# A nanobody against an anti-sigma factor antagonist

Let's begin with a phenylalanine. It sits in a helix of our target, an anti-sigma factor antagonist from Chloroflexota, and offers its greasy ring between an arginine and a lysine at the binding site. Our binder is a nanobody.

The target sequence: MNITSHEQDDVMIVTLDGRVDSEGAIDLDLALQTALLEGHYKLILDMANVRYLNSAGLRTLADVLTQSRDHDGDLKLVSLNPKVERVFQIIGFDKFFNIYSDLDSAISAFS

The starting nanobody: QVQLQESGGGLVQAGGSLRLSCAASGNTSLTYFMGWYRQAPGKEREFVAAIDRSGHTGYADSVKGRFTISRDNAKNTVYLQMNSLKPEDTAVYYCASFIPEYWGQGTQVTVSS

The predicted pose of the binder on its target:
């Protein structure tokens, strides 16, 4: 799975391309935990090119959300595909995370 | 392995209150994300509320402002304080963990008019 990031003002935007399977979940966790260690607590995860998200990936998202909010930040999610969105609705993540249809909306929500 | 055990259900008049408890046992390090879910007769199970290990919460729109989820990590217990109960809140309430997935047996809440 390819993970890229860039900073816009005080917000770090992390873009995912691929599958969050067993190996992808390790890559995702490392990338987000590193961002937290470097003091980036306003995070946007662009998931437009994510077609699969396993339980390890869900755990990483929940853990990173907790840590970012503990530092008055947030983990905002962008462009969930319908299968991922359905899983979120079933477990209640859609009421727990802030989720946006496009990147500009997520950036604006940190303003 | 985690086991979840609900308690506190019962019969209550509309406008009343109940407090549900969910005690976790076994490998409680696996109870990172805990939630309450409910299923009324003839309906699908629906999300009610969730809480993470640090106390951050999320609520279904239908219960927001009336229900409060909380946890006591020392007791490995999650609570659902249900105020201003309505007949529409009548359901079996389940405690669950979804990462990984474990379910309790459920506790009946009946709200009479």

The structures are computed, and every verdict on binding is a prediction drawn from a modeled interface. Numbering runs sequentially along each chain and follows no antibody scheme.

That phenylalanine is the target's F96. With L58, I91 and F93 it makes up a hydrophobic surface, bordered by the polar R59, D63, T66, R69, D70 and K95. A script picks replacements, and we compare each mutant with the incumbent, the leading design at that moment.

## F to W at position 98

We first enlarge a ring in CDR3, and predicted binding is about the same. The binder's F98 rests against the target's I91, whereas W98 leans on the target's R59, and the binder's H56 loses touch with F96. The larger ring seems merely to swap partners, so we keep the starting design.

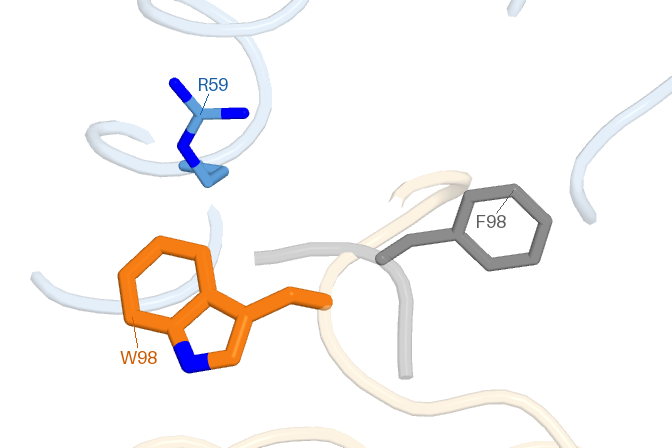
F to W at position 98 near the target's R59, with the old binder laid onto the new pose; old side chains are gray, new ones orange and target residues blue. In every panel, a dashed line is a polar contact in that particular model; some don't hold up in repeat predictions, and the text doesn't count them.

## D to S at position 52, S to A at position 54, T to S at position 57

Together, these CDR2 replacements are expected to hurt badly. In the incumbent, D52 hydrogen-bonds to the target's T66 and touches F96, S54 bonds to D70, and T57 grazes F96. The mutant has no reliable pose. Disturbing those bonds is a plausible cause, but we cannot divide the blame.

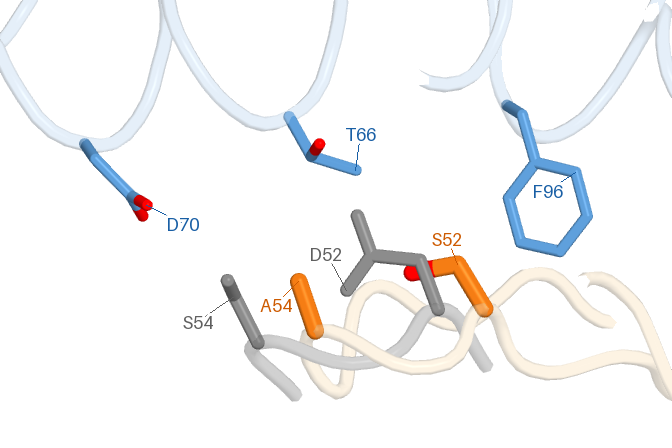
D to S at position 52 and S to A at position 54, with the target's T66, D70 and F96.

## Y to N at position 32

With asparagine at this CDR1 position, the nanobody is predicted to bind far more tightly. Y32 lies against the target's A62 and D63, hydrogen-bonding to their backbone and to T66. N32 bonds to D63 and T66 without the ring, so a compact amide probably fits this polar stretch of helix better. Elsewhere, the binder's F98 gains contact with F93, and its H56 leaves F96. This is our new incumbent.

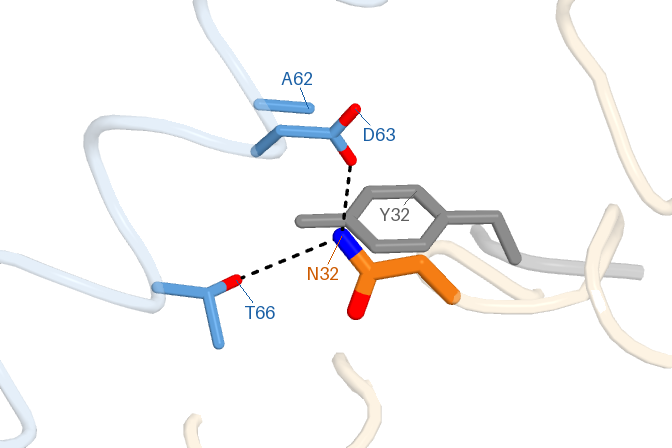
Y to N at position 32, with the target's A62, D63 and T66.

## H to R at position 56, G to I at position 58

This CDR2 pair is predicted to bind much more weakly. The binder's H56 sits against the target's R69, while its G58 skims K95 and F96. We have no trustworthy pose for the mutant, but arginine might repel R69, and isoleucine might crowd the gap above F96.

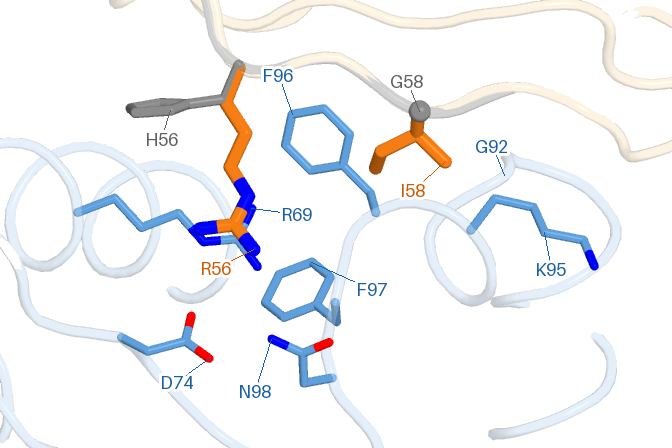
H to R at position 56 and G to I at position 58, laid onto the earlier pose near the target's R69, K95 and F96.

## F to Y at position 33, Y to K at position 59

These replacements, in CDR1 and CDR2, are expected to help. Like F33, the binder's Y33 nestles against the target's F93 and F96, and its hydroxyl adds a hydrogen bond to the backbone of I91. The binder's position 59 only brushes K95, before and after. The new bond is an attractive explanation, though neither replacement is isolated here. We carry both forward.

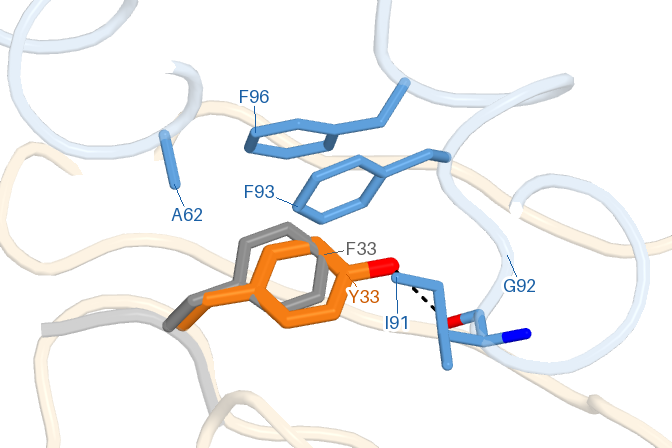
F to Y at position 33, with the target's I91, F93 and F96.

## H to V at position 56, K to N at position 59, F to N at position 98

Predicted binding falls sharply with this trio. The incumbent's H56 now touches both R69 and F96 on the target, but V56 reaches only R69. The binder's N59 still just grazes K95. N98 trades contact with I91 for a hydrogen bond to the target's R59, and the binder's S54 loses its bond to D70. The new bond apparently cannot offset these losses.

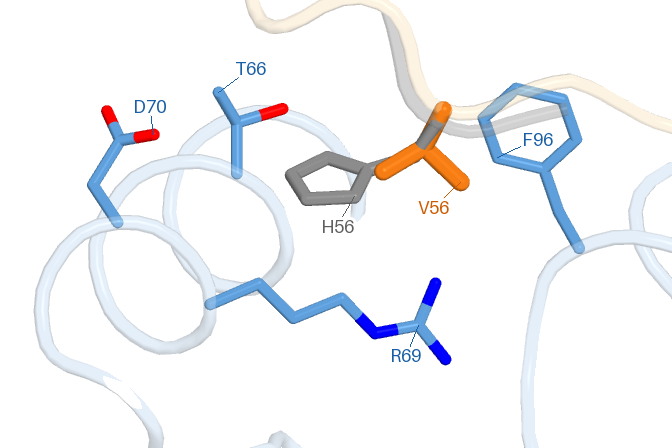
H to V at position 56, with the target's T66, R69, D70 and F96.

## D to E at position 52

Lengthening this CDR2 acid by one carbon is expected to hurt a great deal. The binder's D52 hydrogen-bonds to the target's T66 and fits against both T66 and F96. With E52, the model finds no convincing pose. The charge is unchanged, so I infer that reach and shape matter here.

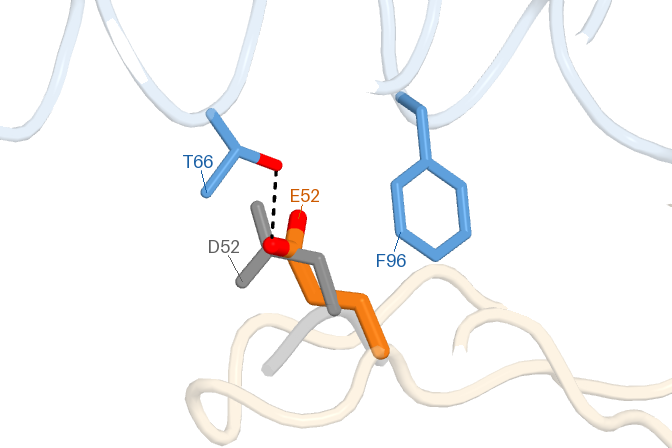
D to E at position 52, with the target's T66 and F96.

## G to Y at position 58, K to R at position 59

For these CDR2 neighbors, the prediction is much weaker binding. Both original residues lightly touch the target's K95, and the glycine also skims F96. The mutant cannot be placed reliably. Lysine to arginine is conservative, so I suspect the bulky tyrosine, although this pair cannot prove it.

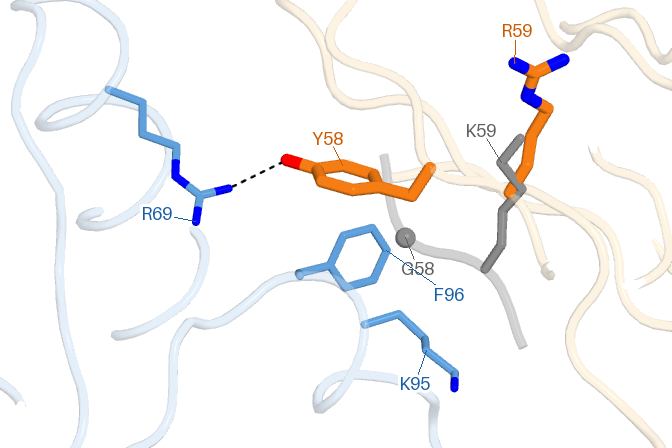
G to Y at position 58 and K to R at position 59, with the target's R69, K95 and F96.

## Y to F at position 33, H to R at position 56, P to G at position 100

One replacement in each CDR gives a mutant predicted to bind far more weakly. F33 lacks the bond to the target's I91 backbone and shifts from F93 toward A62, keeping F96. R56 gives up F96 and puts positive charge beside the target's R69. Position 100 has no lasting contact either way. The binder's N32 also loses D63, and its D52 loses T66, so the damage looks widespread.

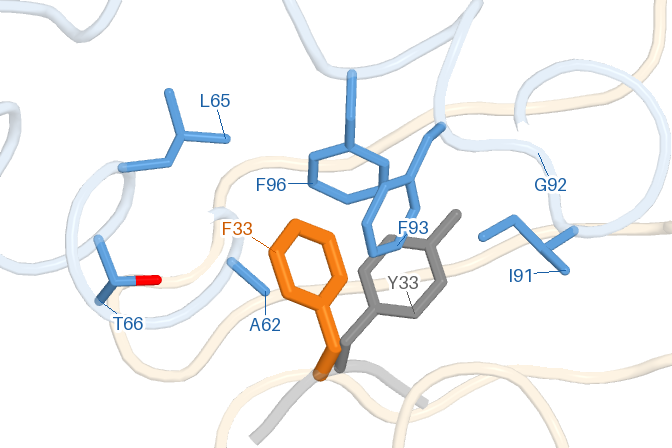
Y to F at position 33, with the target's A62, I91, F93 and F96.

## L to V at position 30, Y to L at position 33, G to D at position 58

This combination in CDR1 and CDR2 is expected to hurt severely, and no dependable pose emerges. The binder's L30 has no regular partner to lose. Leucine at 33, however, cannot supply the tyrosine's bond to the target's I91, and aspartate at 58 would bring charge close to F96. Either could contribute.

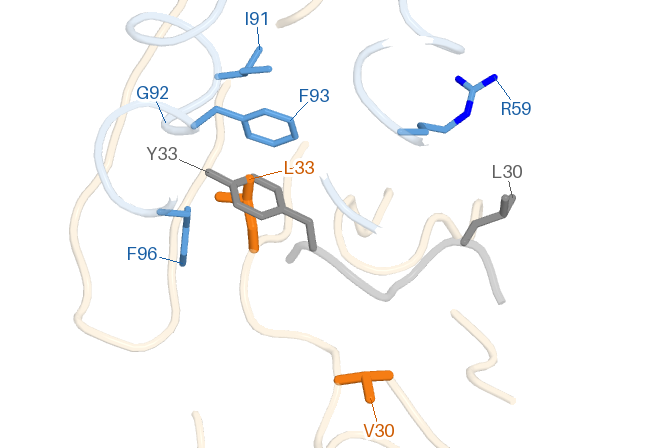
Y to L at position 33 and L to V at position 30, with the target's R59, I91, F93 and F96.

## L to S at position 30

A serine at this CDR1 position leaves predicted binding essentially unchanged. Neither residue holds a lasting contact with the target, which probably explains why such different chemistry is tolerated. The incumbent stays.

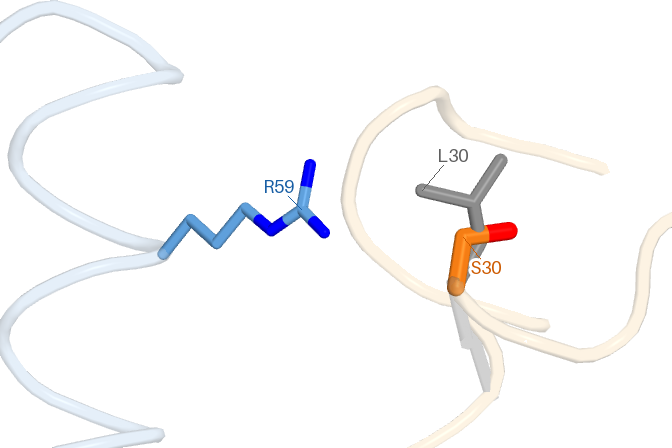
L to S at position 30, with the target's R59.

## G to A at position 58

Adding a methyl group here in CDR2 is expected to hurt. The binder's A58 settles against the target's K95 and F96, which glycine only skims, but its N32 loses the hydrogen bond to T66. Perhaps filling this gap nudges the nanobody away from a useful contact elsewhere.

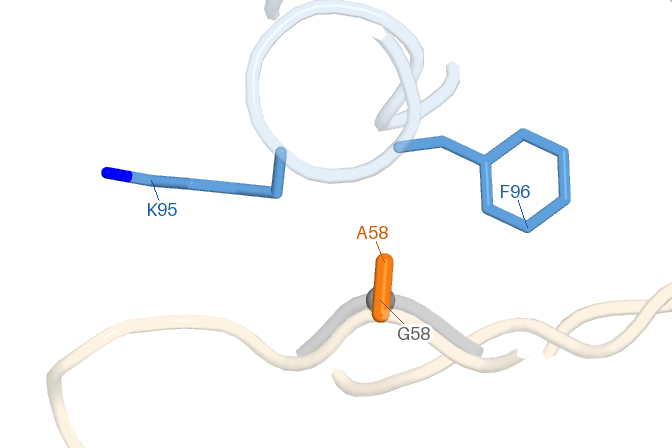
G to A at position 58, with the target's K95 and F96.

## F to A at position 98

Removing this CDR3 ring makes no real difference to predicted binding. The binder's A98 gives up contact with the target's I91, while its E101 gains a salt bridge to the target's R59. One may compensate for the other. We keep the phenylalanine.

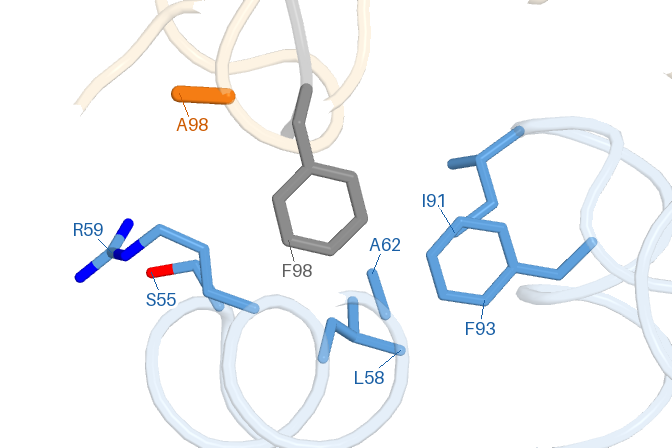
F to A at position 98, with the target's R59, I91 and F93.

## L to M at position 30, D to F at position 52

This mutant of CDR1 and CDR2 is predicted to bind much more weakly. Position 30 stays clear of the target. F52 spreads over the target's A62, T66, F93 and F96, but cannot make aspartate's hydrogen bond to T66. The binder's A50 gains contact with F96, and its I99 a backbone hydrogen bond with R59, yet N32 and S54 lose their bonds to T66 and D70. Extra hydrophobic contact seems a poor substitute for that polar network.

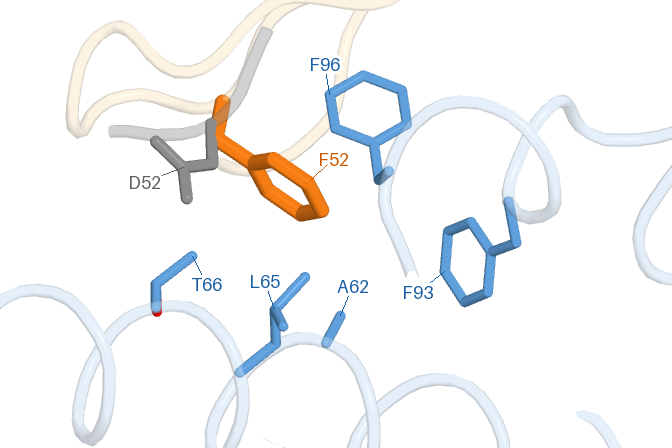
D to F at position 52, with the target's A62, T66, F93 and F96.

## G to A at position 58, I to V at position 99, P to L at position 100

Made together, these CDR2 and CDR3 replacements are expected to help. The binder's A58 again meets the target's K95 and F96. Its I99 by now touches only the target's R59, whereas V99 reaches L58, R59 and I91. L100 contacts I91, where proline has no steady partner. Since the alanine alone is predicted to hurt, the gain probably depends on the CDR3 pair covering the hydrophobic surface better. All three enter the new incumbent.

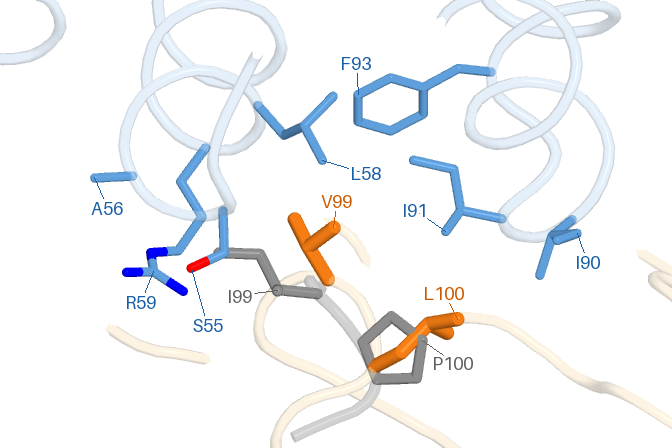
I to V at position 99 and P to L at position 100, with the target's L58, R59 and I91.

## A to I at position 58, F to N at position 98

Here, in CDR2 and CDR3, the expected result is a large loss of binding. The binder's I58 keeps the target's K95 and F96 as partners, and N98 lies against the target's R59, as F98 now does. The binder's H56 even gains a hydrogen bond to R69, and V99 reaches F93. These contacts do not explain the loss.

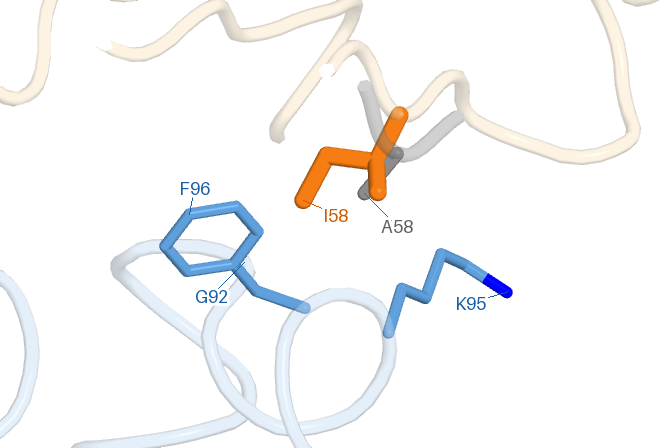
A to I at position 58, with the target's G92, K95 and F96.

## Y to K at position 33

Lysine at this CDR1 position is predicted to weaken binding greatly, and the model settles on no credible pose. The binder's Y33 lies against the target's F93 and F96 and bonds to the I91 backbone. A flexible, charged chain is probably a poor match for those rings.

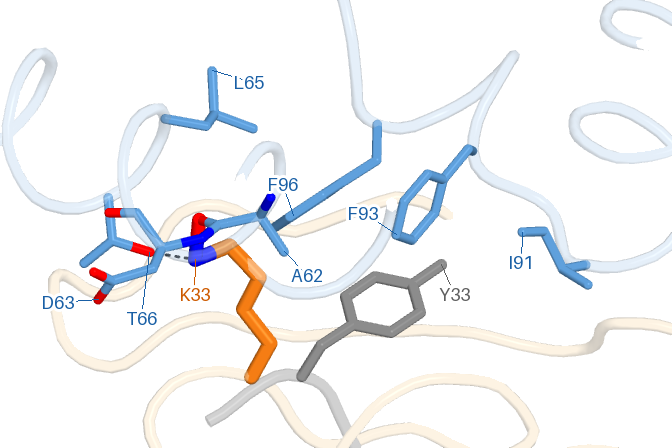
Y to K at position 33, with the target's I91, F93 and F96.

## K to L at position 59

Predicted binding holds steady when this CDR2 lysine becomes leucine. Both only brush the target's K95, suggesting that the charge contributes little. The incumbent keeps its lysine.

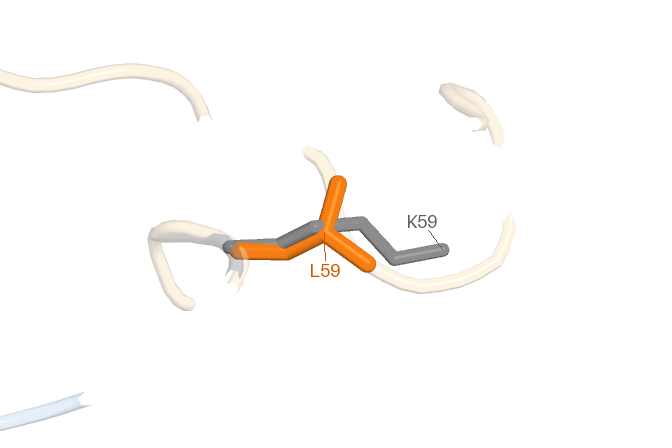
K to L at position 59, with no target residue close enough to be drawn.

## Y to D at position 33, F to M at position 98

This CDR1 and CDR3 pair is expected to hurt greatly, and it yields no reliable pose. The incumbent's F98 rests on the target's R59, and its Y33 on F93 and F96. The aspartate is my likelier suspect, since it puts charge against those rings, but methionine's share is unknown.

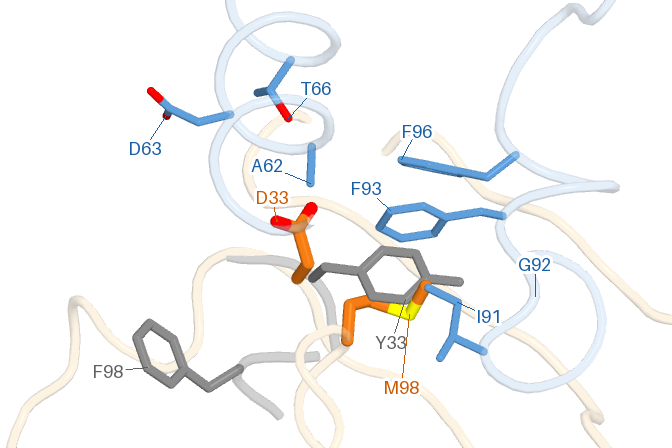
Y to D at position 33 and F to M at position 98, laid onto the earlier pose near the target's I91, F93 and F96.

## The final design

The best design overall carries N32, Y33, A58, K59, V99 and L100. It is predicted to bind far more tightly than the start, with a confidently modeled interface.

Its sequence: QVQLQESGGGLVQAGGSLRLSCAASGNTSLTNYMGWYRQAPGKEREFVAAIDRSGHTAKADSVKGRFTISRDNAKNTVYLQMNSLKPEDTAVYYCASFVLEYWGQGTQVTVSS

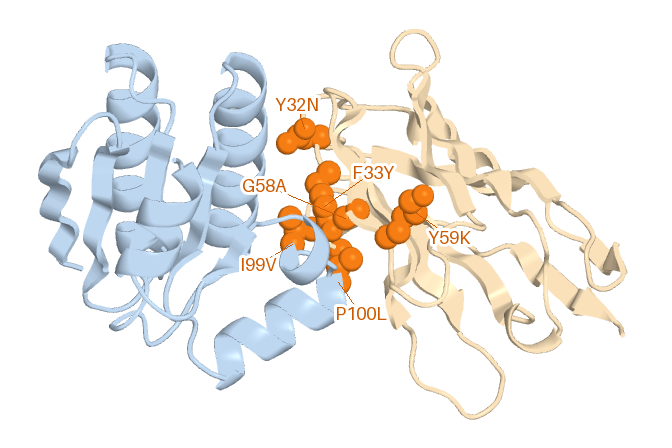
The whole final complex, with the target pale blue, the binder pale orange and side chains that differ from the start as orange spheres.

## What this target wants

Over the target's F93 and F96, the predictions favor an aromatic ring at binder position 33, preferably a tyrosine that also bonds to the I91 backbone. Along the polar helix, they favor short hydrogen-bonding side chains: N32 and D52 for the target's T66, and S54 for D70. The binder's H56 bridges R69 and F96, while its V99 and L100 together cover the target's L58, R59 and I91.

The framework contributes too, though no mutant tests it. The binder's Y37 and F47 meet I91, and its E44 and D61 form salt bridges with the target's R86 and K95.

Binder positions 30, 59 and 98 tolerate the single replacements tried. Position 58 seems to need a small residue, with alanine favored only alongside the CDR3 changes. The predictions argue against tyrosine at 32, charge at 33 and a larger side chain at 52. Judging only from combined replacements, they also discourage bulk at 58 and an arginine at 56, facing the target's R69.